Substitutions in a minibinder against a Sphingomonas BLUF domain protein

The binder covers a patch where a helix of the target lies beside its beta strands. Phenylalanines and aliphatic side chains form a hydrophobic centre, with a histidine to one side and several arginines around the rim. The target is a BLUF domain-containing protein from Sphingomonas, and the sequence used may be a single domain of it.

Target sequence: MLRICYTSQATDAGNPGQLLAITEASWELNRLAGITGLLLFDGRRFLQALEGPDAAVADCYGRIARDERHFDIRVIFNTAIARREFGDWSMRRRLLDQTRREAFRQTVMGDVAGVSDMHLRAFFVGFAALGEQ

Starting binder, 93 residues: MSEFIKELKELAEEVHDDPFEIFIRSAAAFFEEVEEEAKNGNITEEEFVDYYSEFIDIFKRMVSQNPDRYDEYAERFLRLLFRLREELLKEFQ

Co-folded model of the target and the binder:
Amino acid sequence: MLRICYTSQATDAGNPGQLLAITEASWELNRLAGITGLLLFDGRRFLQALEGPDAAVADCYGRIARDERHFDIRVIFNTAIARREFGDWSMRRRLLDQTRREAFRQTVMGDVAGVSDMHLRAFFVGFAALGEQ
Amino acid sequence: MSEFIKELKELAEEVHDDPFEIFIRSAAAFFEEVEEEAKNGNITEEEFVDYYSEFIDIFKRMVSQNPDRYDEYAERFLRLLFRLREELLKEFQ
């Protein structure tokens, strides 16, 4: 199995429908292909982990990398894995409500509490802390 | 140790590069967790060194994909990570 984790920036940060459009375009394909993971969006930036069969994850990432609705894509992990970290659900999605930043942070910490990979956990916790003073 | 983590968070507030801020914030989260796990006896010195080296490798791969973005903030970040490493290694003695 393969895990790919990447960050990116939304092309139209002010468009509230952009996350929905991106996730709906891929969610059915991901479900059928056995892809699991976690997607965070803070109104401007994305962080996503994709886990599953090697070819399925690579194909999914290829579509993501070509999607013009985001840019400045950086791969954090591209790693062969023996076990999933997010296998209990399909693609879970978390959107930041700017008026409830602490609730978002606590939700993300809960989502990754069972993650055994310390680096993977740290990147999701770090993303949830973006823009803190 | 918390002094250097505070400096990481201050650096994160100064940068305006979204991928780089993610790396800085992730490093702060990593070292906060490692410090707590070390205090509880849940992580060995060898485990810490391996995790630190892997984090550095991840950052270096990101920089190598976009070498023009490497600047004085990247050097400050790496210096802070090295100081955090050295400080935490003392905790395992």

All structures and binding effects here are computed rather than measured, and they may be mistaken.

The starting binder lays helix 2 across the patch, with I22, F23 and S26 against target F123. Helix 3 runs alongside, bringing Y51, E54, F55 and I58 to target H119, and the following loop reaches target R74. Each variant is made from the best design so far, the incumbent, and compared with it.

The first variant, E54L, replaces a helix 3 glutamate that rests against target H119. Predicted binding is much weaker, and the starting design stays. The variant cannot be placed on the target with confidence, so there are no contacts to explain the loss, although a polar side chain may suit this spot better than leucine.

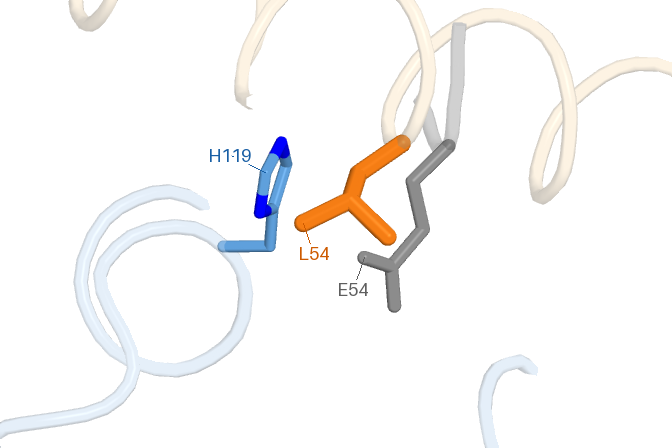
E54L beside target H119, with the old side chain in gray, the new one in orange and the target in blue. These views use one predicted model apiece and draw its polar contacts as dashes; some don't hold up in repeat predictions, and the text doesn't count them.

S26D puts an acid in place of the small helix 2 serine that touches target F123. It scores far below the incumbent and is dropped. No reliable binding arrangement emerges, plausibly because a carboxylate is costly to strip of water and press against a hydrophobic ring.

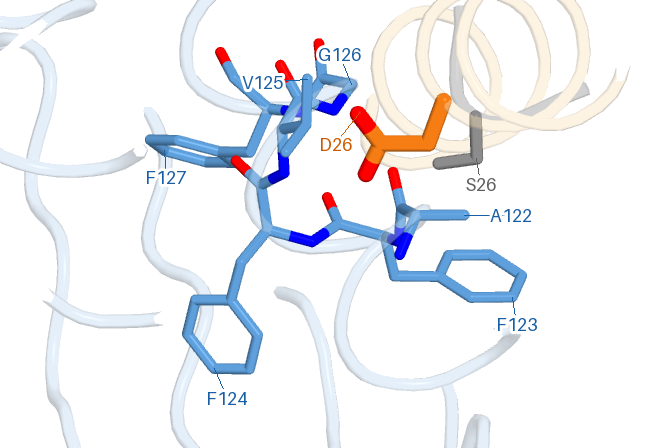
S26D, overlaid on the incumbent's pose, with target residues A122 through F127.

In helix 3, F55I exchanges a ring that contacts target H119 and F123 for a smaller, branched side chain. The modelled interaction gets weaker, so F55 stays. I55 still meets H119 but no longer reaches F123. Binder F59 picks up a contact with F123, which apparently does not make up for the missing ring.

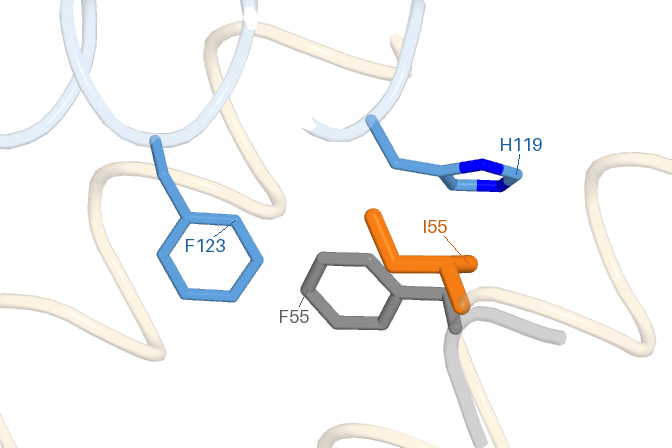
F55I with target H119 and F123.

F23E alters the helix 2 phenylalanine lying against target I76 and F123. This variant comes out behind in the prediction and is set aside. The glutamate forms a salt bridge with target R74 and gives up the hydrophobic contacts. An ion pair at the rim seems a poor trade for covering the nonpolar centre.

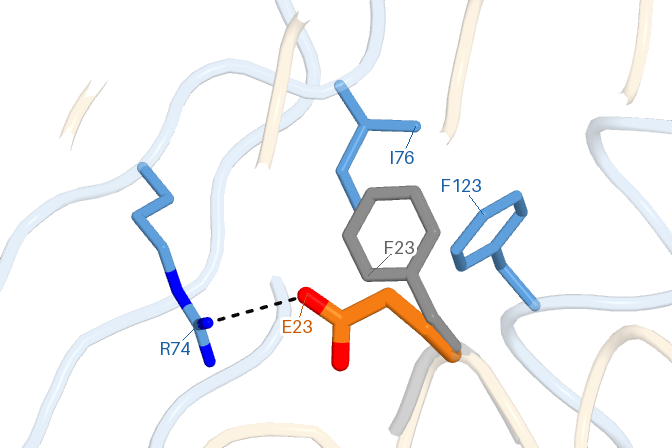
F23E with target R74, I76 and F123.

Binder R69, in the loop after helix 3, forms a salt bridge with target D72 and sits near target R74. With R69F, predicted binding is stronger, and the variant becomes the incumbent. The salt bridge is gone and F69 only grazes R74, so new packing is an unlikely explanation. The gain more probably comes from ending the repulsion between the arginines.

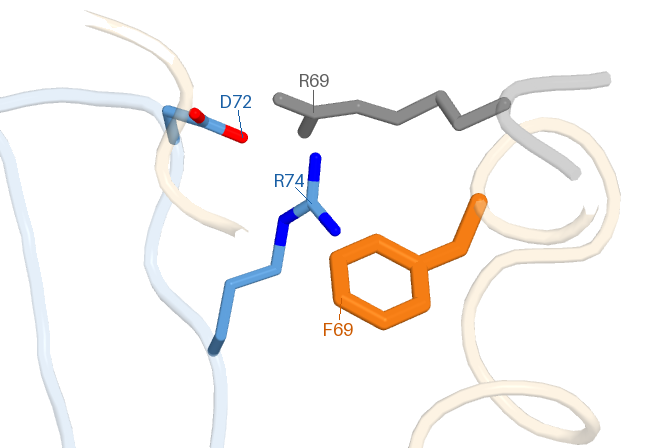
R69F with target D72 and R74.

Next comes F23K/S26A/F30H/E54A. In the incumbent, F23 and S26 touch target F123, F30 meets target M118 and H119, and E54 also meets H119. The combination scores far below the incumbent and is discarded. Its placement is uncertain. Making aromatic positions charged or polar could spoil the hydrophobic face, but no single substitution can be blamed.

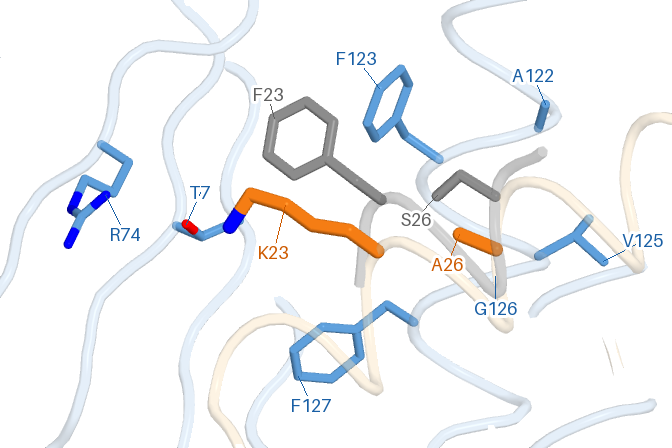
F23K and S26A, overlaid on the incumbent's pose, with target residues including R74, A122, F123 and F127.

I22V/E33Y/F55Y/M62P spans both contact helices. Binder I22 sits against target T7, F127 and L130, E33 against M118 and R121, F55 against H119 and F123, and M62 against R74. The modelled interaction gets much weaker, and none of these is kept. V22 loses target F127, Y33 loses the salt bridge to R121, Y55 loses H119, and P62 scarcely reaches R74. Proline may also distort helix 3, though these effects cannot be separated.

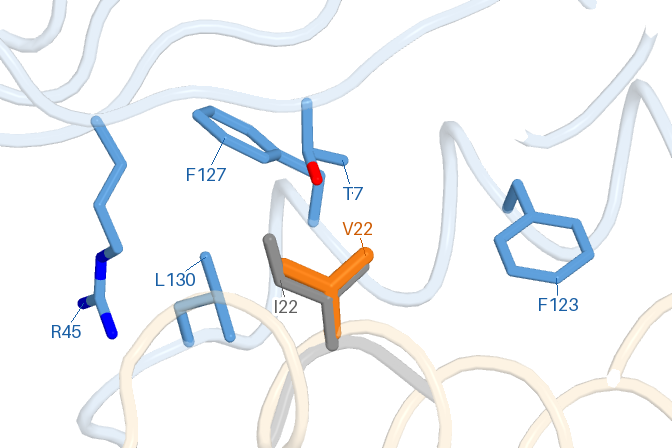
I22V with target T7, R45, F123, F127 and L130.

N66Q lengthens a loop asparagine that lies against target R74 and hydrogen bonds to it. Predicted binding is about the same, and N66 is retained. Glutamine keeps the contact without the hydrogen bond, suggesting that this bond contributes little.

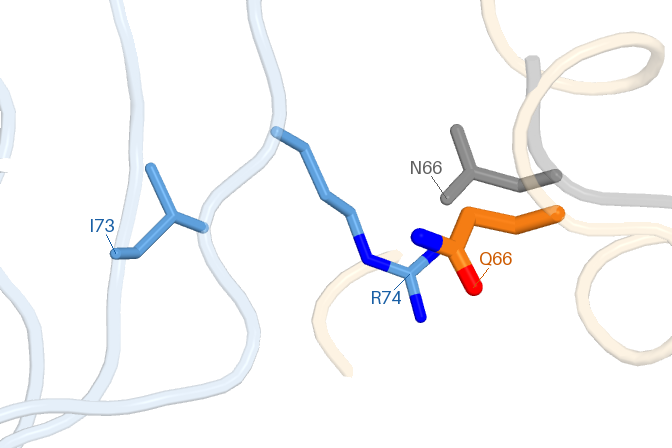
N66Q with target I73 and R74.

In A29Y/E33D/E54Q/F69I, the old alanine touches target V125, E33 meets target M118 and pairs with R121, E54 rests on target H119, and F69 brushes target R74. The variant comes out behind in the prediction, leaving the incumbent in place. The new side chains keep most of these partners, although D33 loses M118. Hydrogen bonds from binder R25 to target A129 and from binder N66 to target R74 also disappear. Tyrosine might crowd a space that fits alanine, but the cause is not isolated.

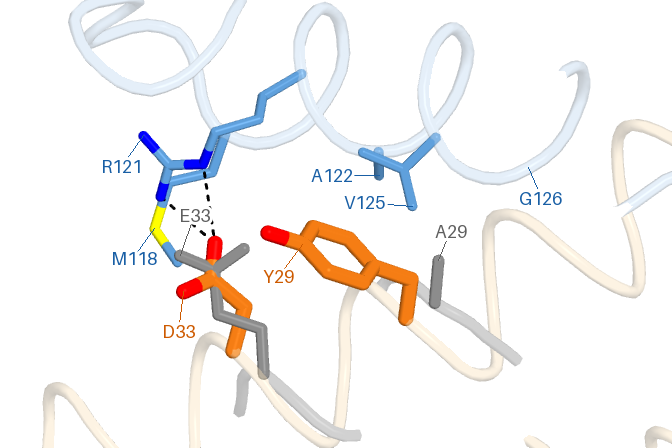
A29Y and E33D with target M118, R121, A122, V125 and G126.

N40A changes a helix 2 residue with no consistent target contact. It scores about level with the incumbent and is not adopted. Alanine makes no steady contact either, as expected for a position away from the interface.

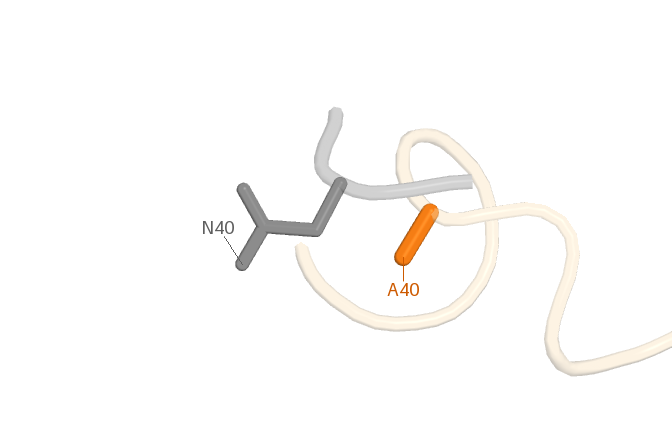
N40A, with no target residue near enough to be drawn.

D17E/F23N/R25N/E54R involves both rim and centre. Binder D17 pairs with target R44, F23 touches target F123, and E54 touches target H119. Binder R25 lies along target G126, A129, L130 and E132, hydrogen bonding to the backbone of A129 and E132. Predicted binding is far weaker, and the incumbent holds. The model finds no dependable complex. Losing both the ring and the arginine's reach is a plausible cause, though the other substitutions may contribute.

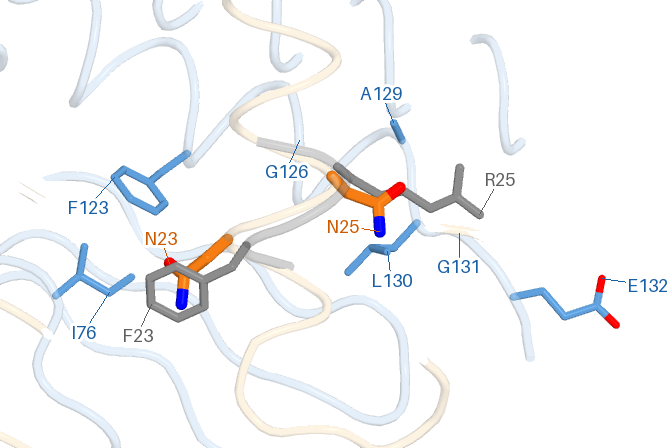
R25N and F23N with target residues including I76, F123, A129 and E132.

F23V/R25K/F30H/E54K revisits several of these sites: F23 on target F123, R25 along the target backbone at A129 and E132, F30 on target M118 and H119, and E54 on H119. It falls far behind in the prediction and is dropped. Again the bound arrangement is uncertain, so contacts offer no explanation. In general, valine covers less surface than phenylalanine, and lysine keeps arginine's charge without its hydrogen-bonding geometry.

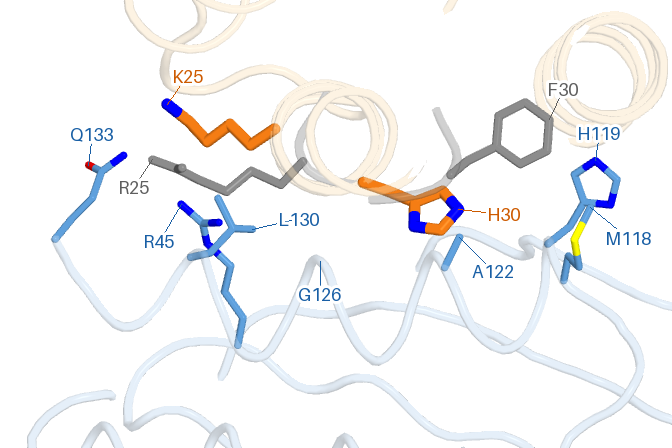
R25K and F30H with target residues including M118, H119, G126 and L130.

I22L moves a branch in the helix 2 side chain that contacts target T7, F127 and L130. The modelled interaction gets stronger, and I22L joins R69F in the incumbent. Leucine keeps T7 and F127 and trades L130 for the central F123. Elsewhere, binder Q65 gains a hydrogen bond to the backbone of target V75, while binder N66 loses its bond to target R74. Leucine's shape probably fits this hollow better, and its preference for helices may help.

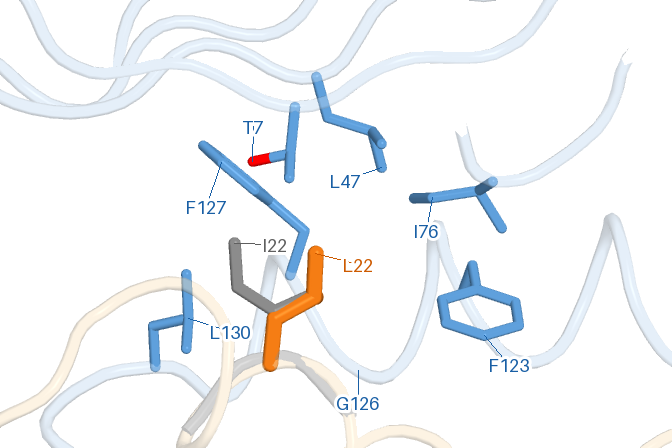
I22L with target residues including T7, F123, F127 and L130.

F23G removes the binder side chain next to L22, a ring resting on target F123. The variant scores far below the incumbent, so F23 stays. Glycine hardly contacts F123, and binder D18 loses its hold on target Q9, R44 and R45. Lost hydrophobic cover and a more flexible helix are both likely contributors.

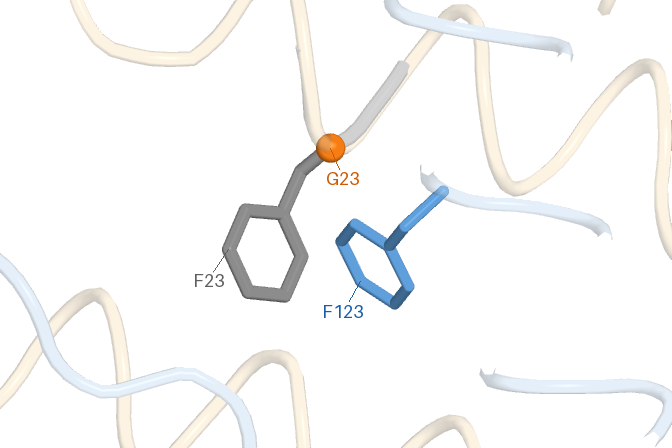
F23G with target F123.

S26A takes the hydroxyl off the binder serine facing target F123. Predicted binding is essentially unchanged, and the incumbent remains. Alanine keeps the contact, while binder Q65 loses its hydrogen bond to target V75. Taken with S26D, this suggests that being small and uncharged matters more here than having a hydroxyl.

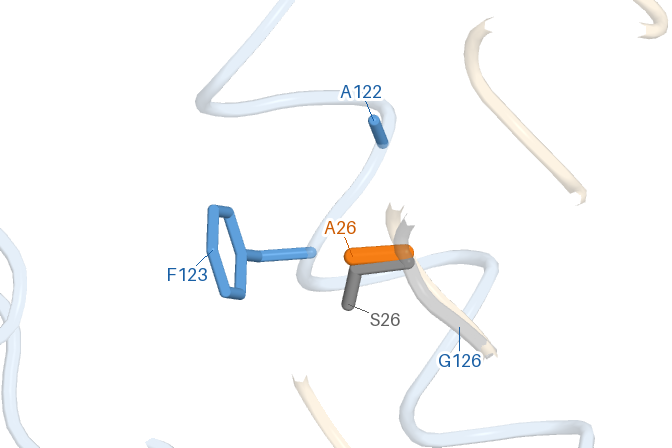
S26A with target A122, F123 and G126.

S26A/E33D/Y51L/E54N changes the same serine on target F123, along with E33, which touches target M118 and pairs with R121. Binder Y51 lies against M118 and H119, with a backbone hydrogen bond to the histidine, and E54 also contacts H119. This variant comes out ahead in the prediction and becomes the incumbent. A26 and N54 keep their partners, D33 keeps only the salt bridge, and L51 only the backbone bond. Binder F30 also leaves M118, binder N66 regains its hydrogen bond to target R74, and binder Q65 loses its bond to target V75. These contacts do not readily explain the gain. Since S26A alone is neutral, the credit goes to the combination.

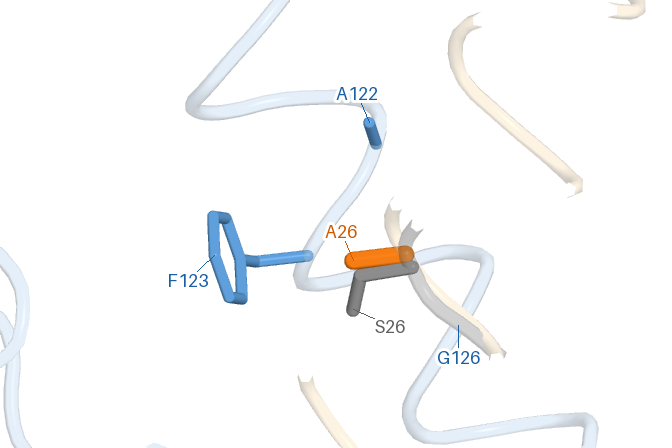
S26A in the combined variant, with target A122, F123 and G126.

D17N neutralizes a binder loop aspartate that now only skims target R74. The prediction is roughly a tie, and D17 stays. Asparagine has no lasting target contact, so the charge at this position seems to matter little.

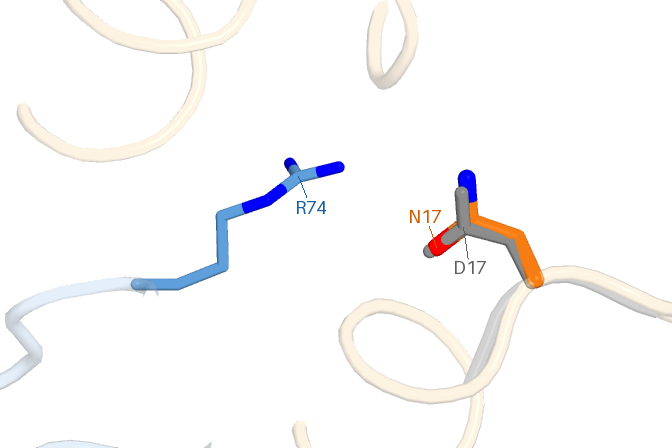
D17N with target R74.

The best design overall carries I22L/S26A/E33D/Y51L/E54N/R69F. Its predicted binding is much stronger than that of the starting design, and its interface is modelled with confidence.

Final sequence: MSEFIKELKELAEEVHDDPFELFIRAAAAFFEDVEEEAKNGNITEEEFVDLYSNFIDIFKRMVSQNPDFYDEYAERFLRLLFRLREELLKEFQ

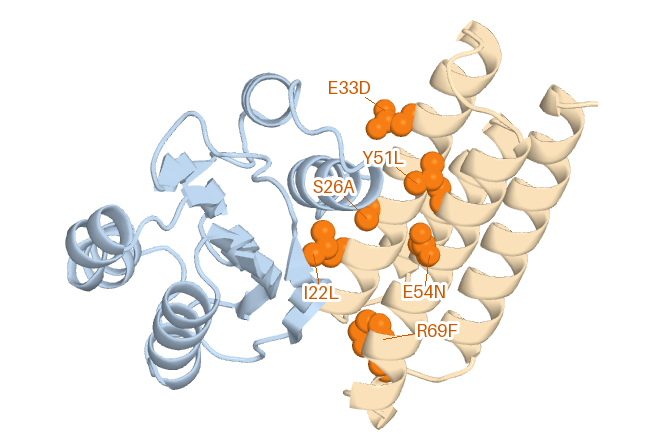
The final complex, with the target in pale blue, the binder in pale orange and the side chains that differ from the start as orange spheres.

The predictions favor a binder that surrounds target F123 with well-fitted hydrophobic side chains: leucine at 22, phenylalanines at 23 and 55, and a small, uncharged alanine or serine at 26. Binder I58, never varied, completes this centre. Near target H119 and R121, the favored set is L51, a polar N54 and an acidic D33, supported as a group. At the other rim, binder D18 pairs with target R44 and R45, E21 with R45, and R25 hydrogen bonds to the target backbone, although none of these is tested alone.

Binder positions 17, 40 and 66 tolerate the mild substitutions tried. The predictions argue against removing the ring at 23 or 55, placing aspartate at 26 or leucine at 54, and keeping a positive charge at 69 beside target R74, even when it forms a salt bridge.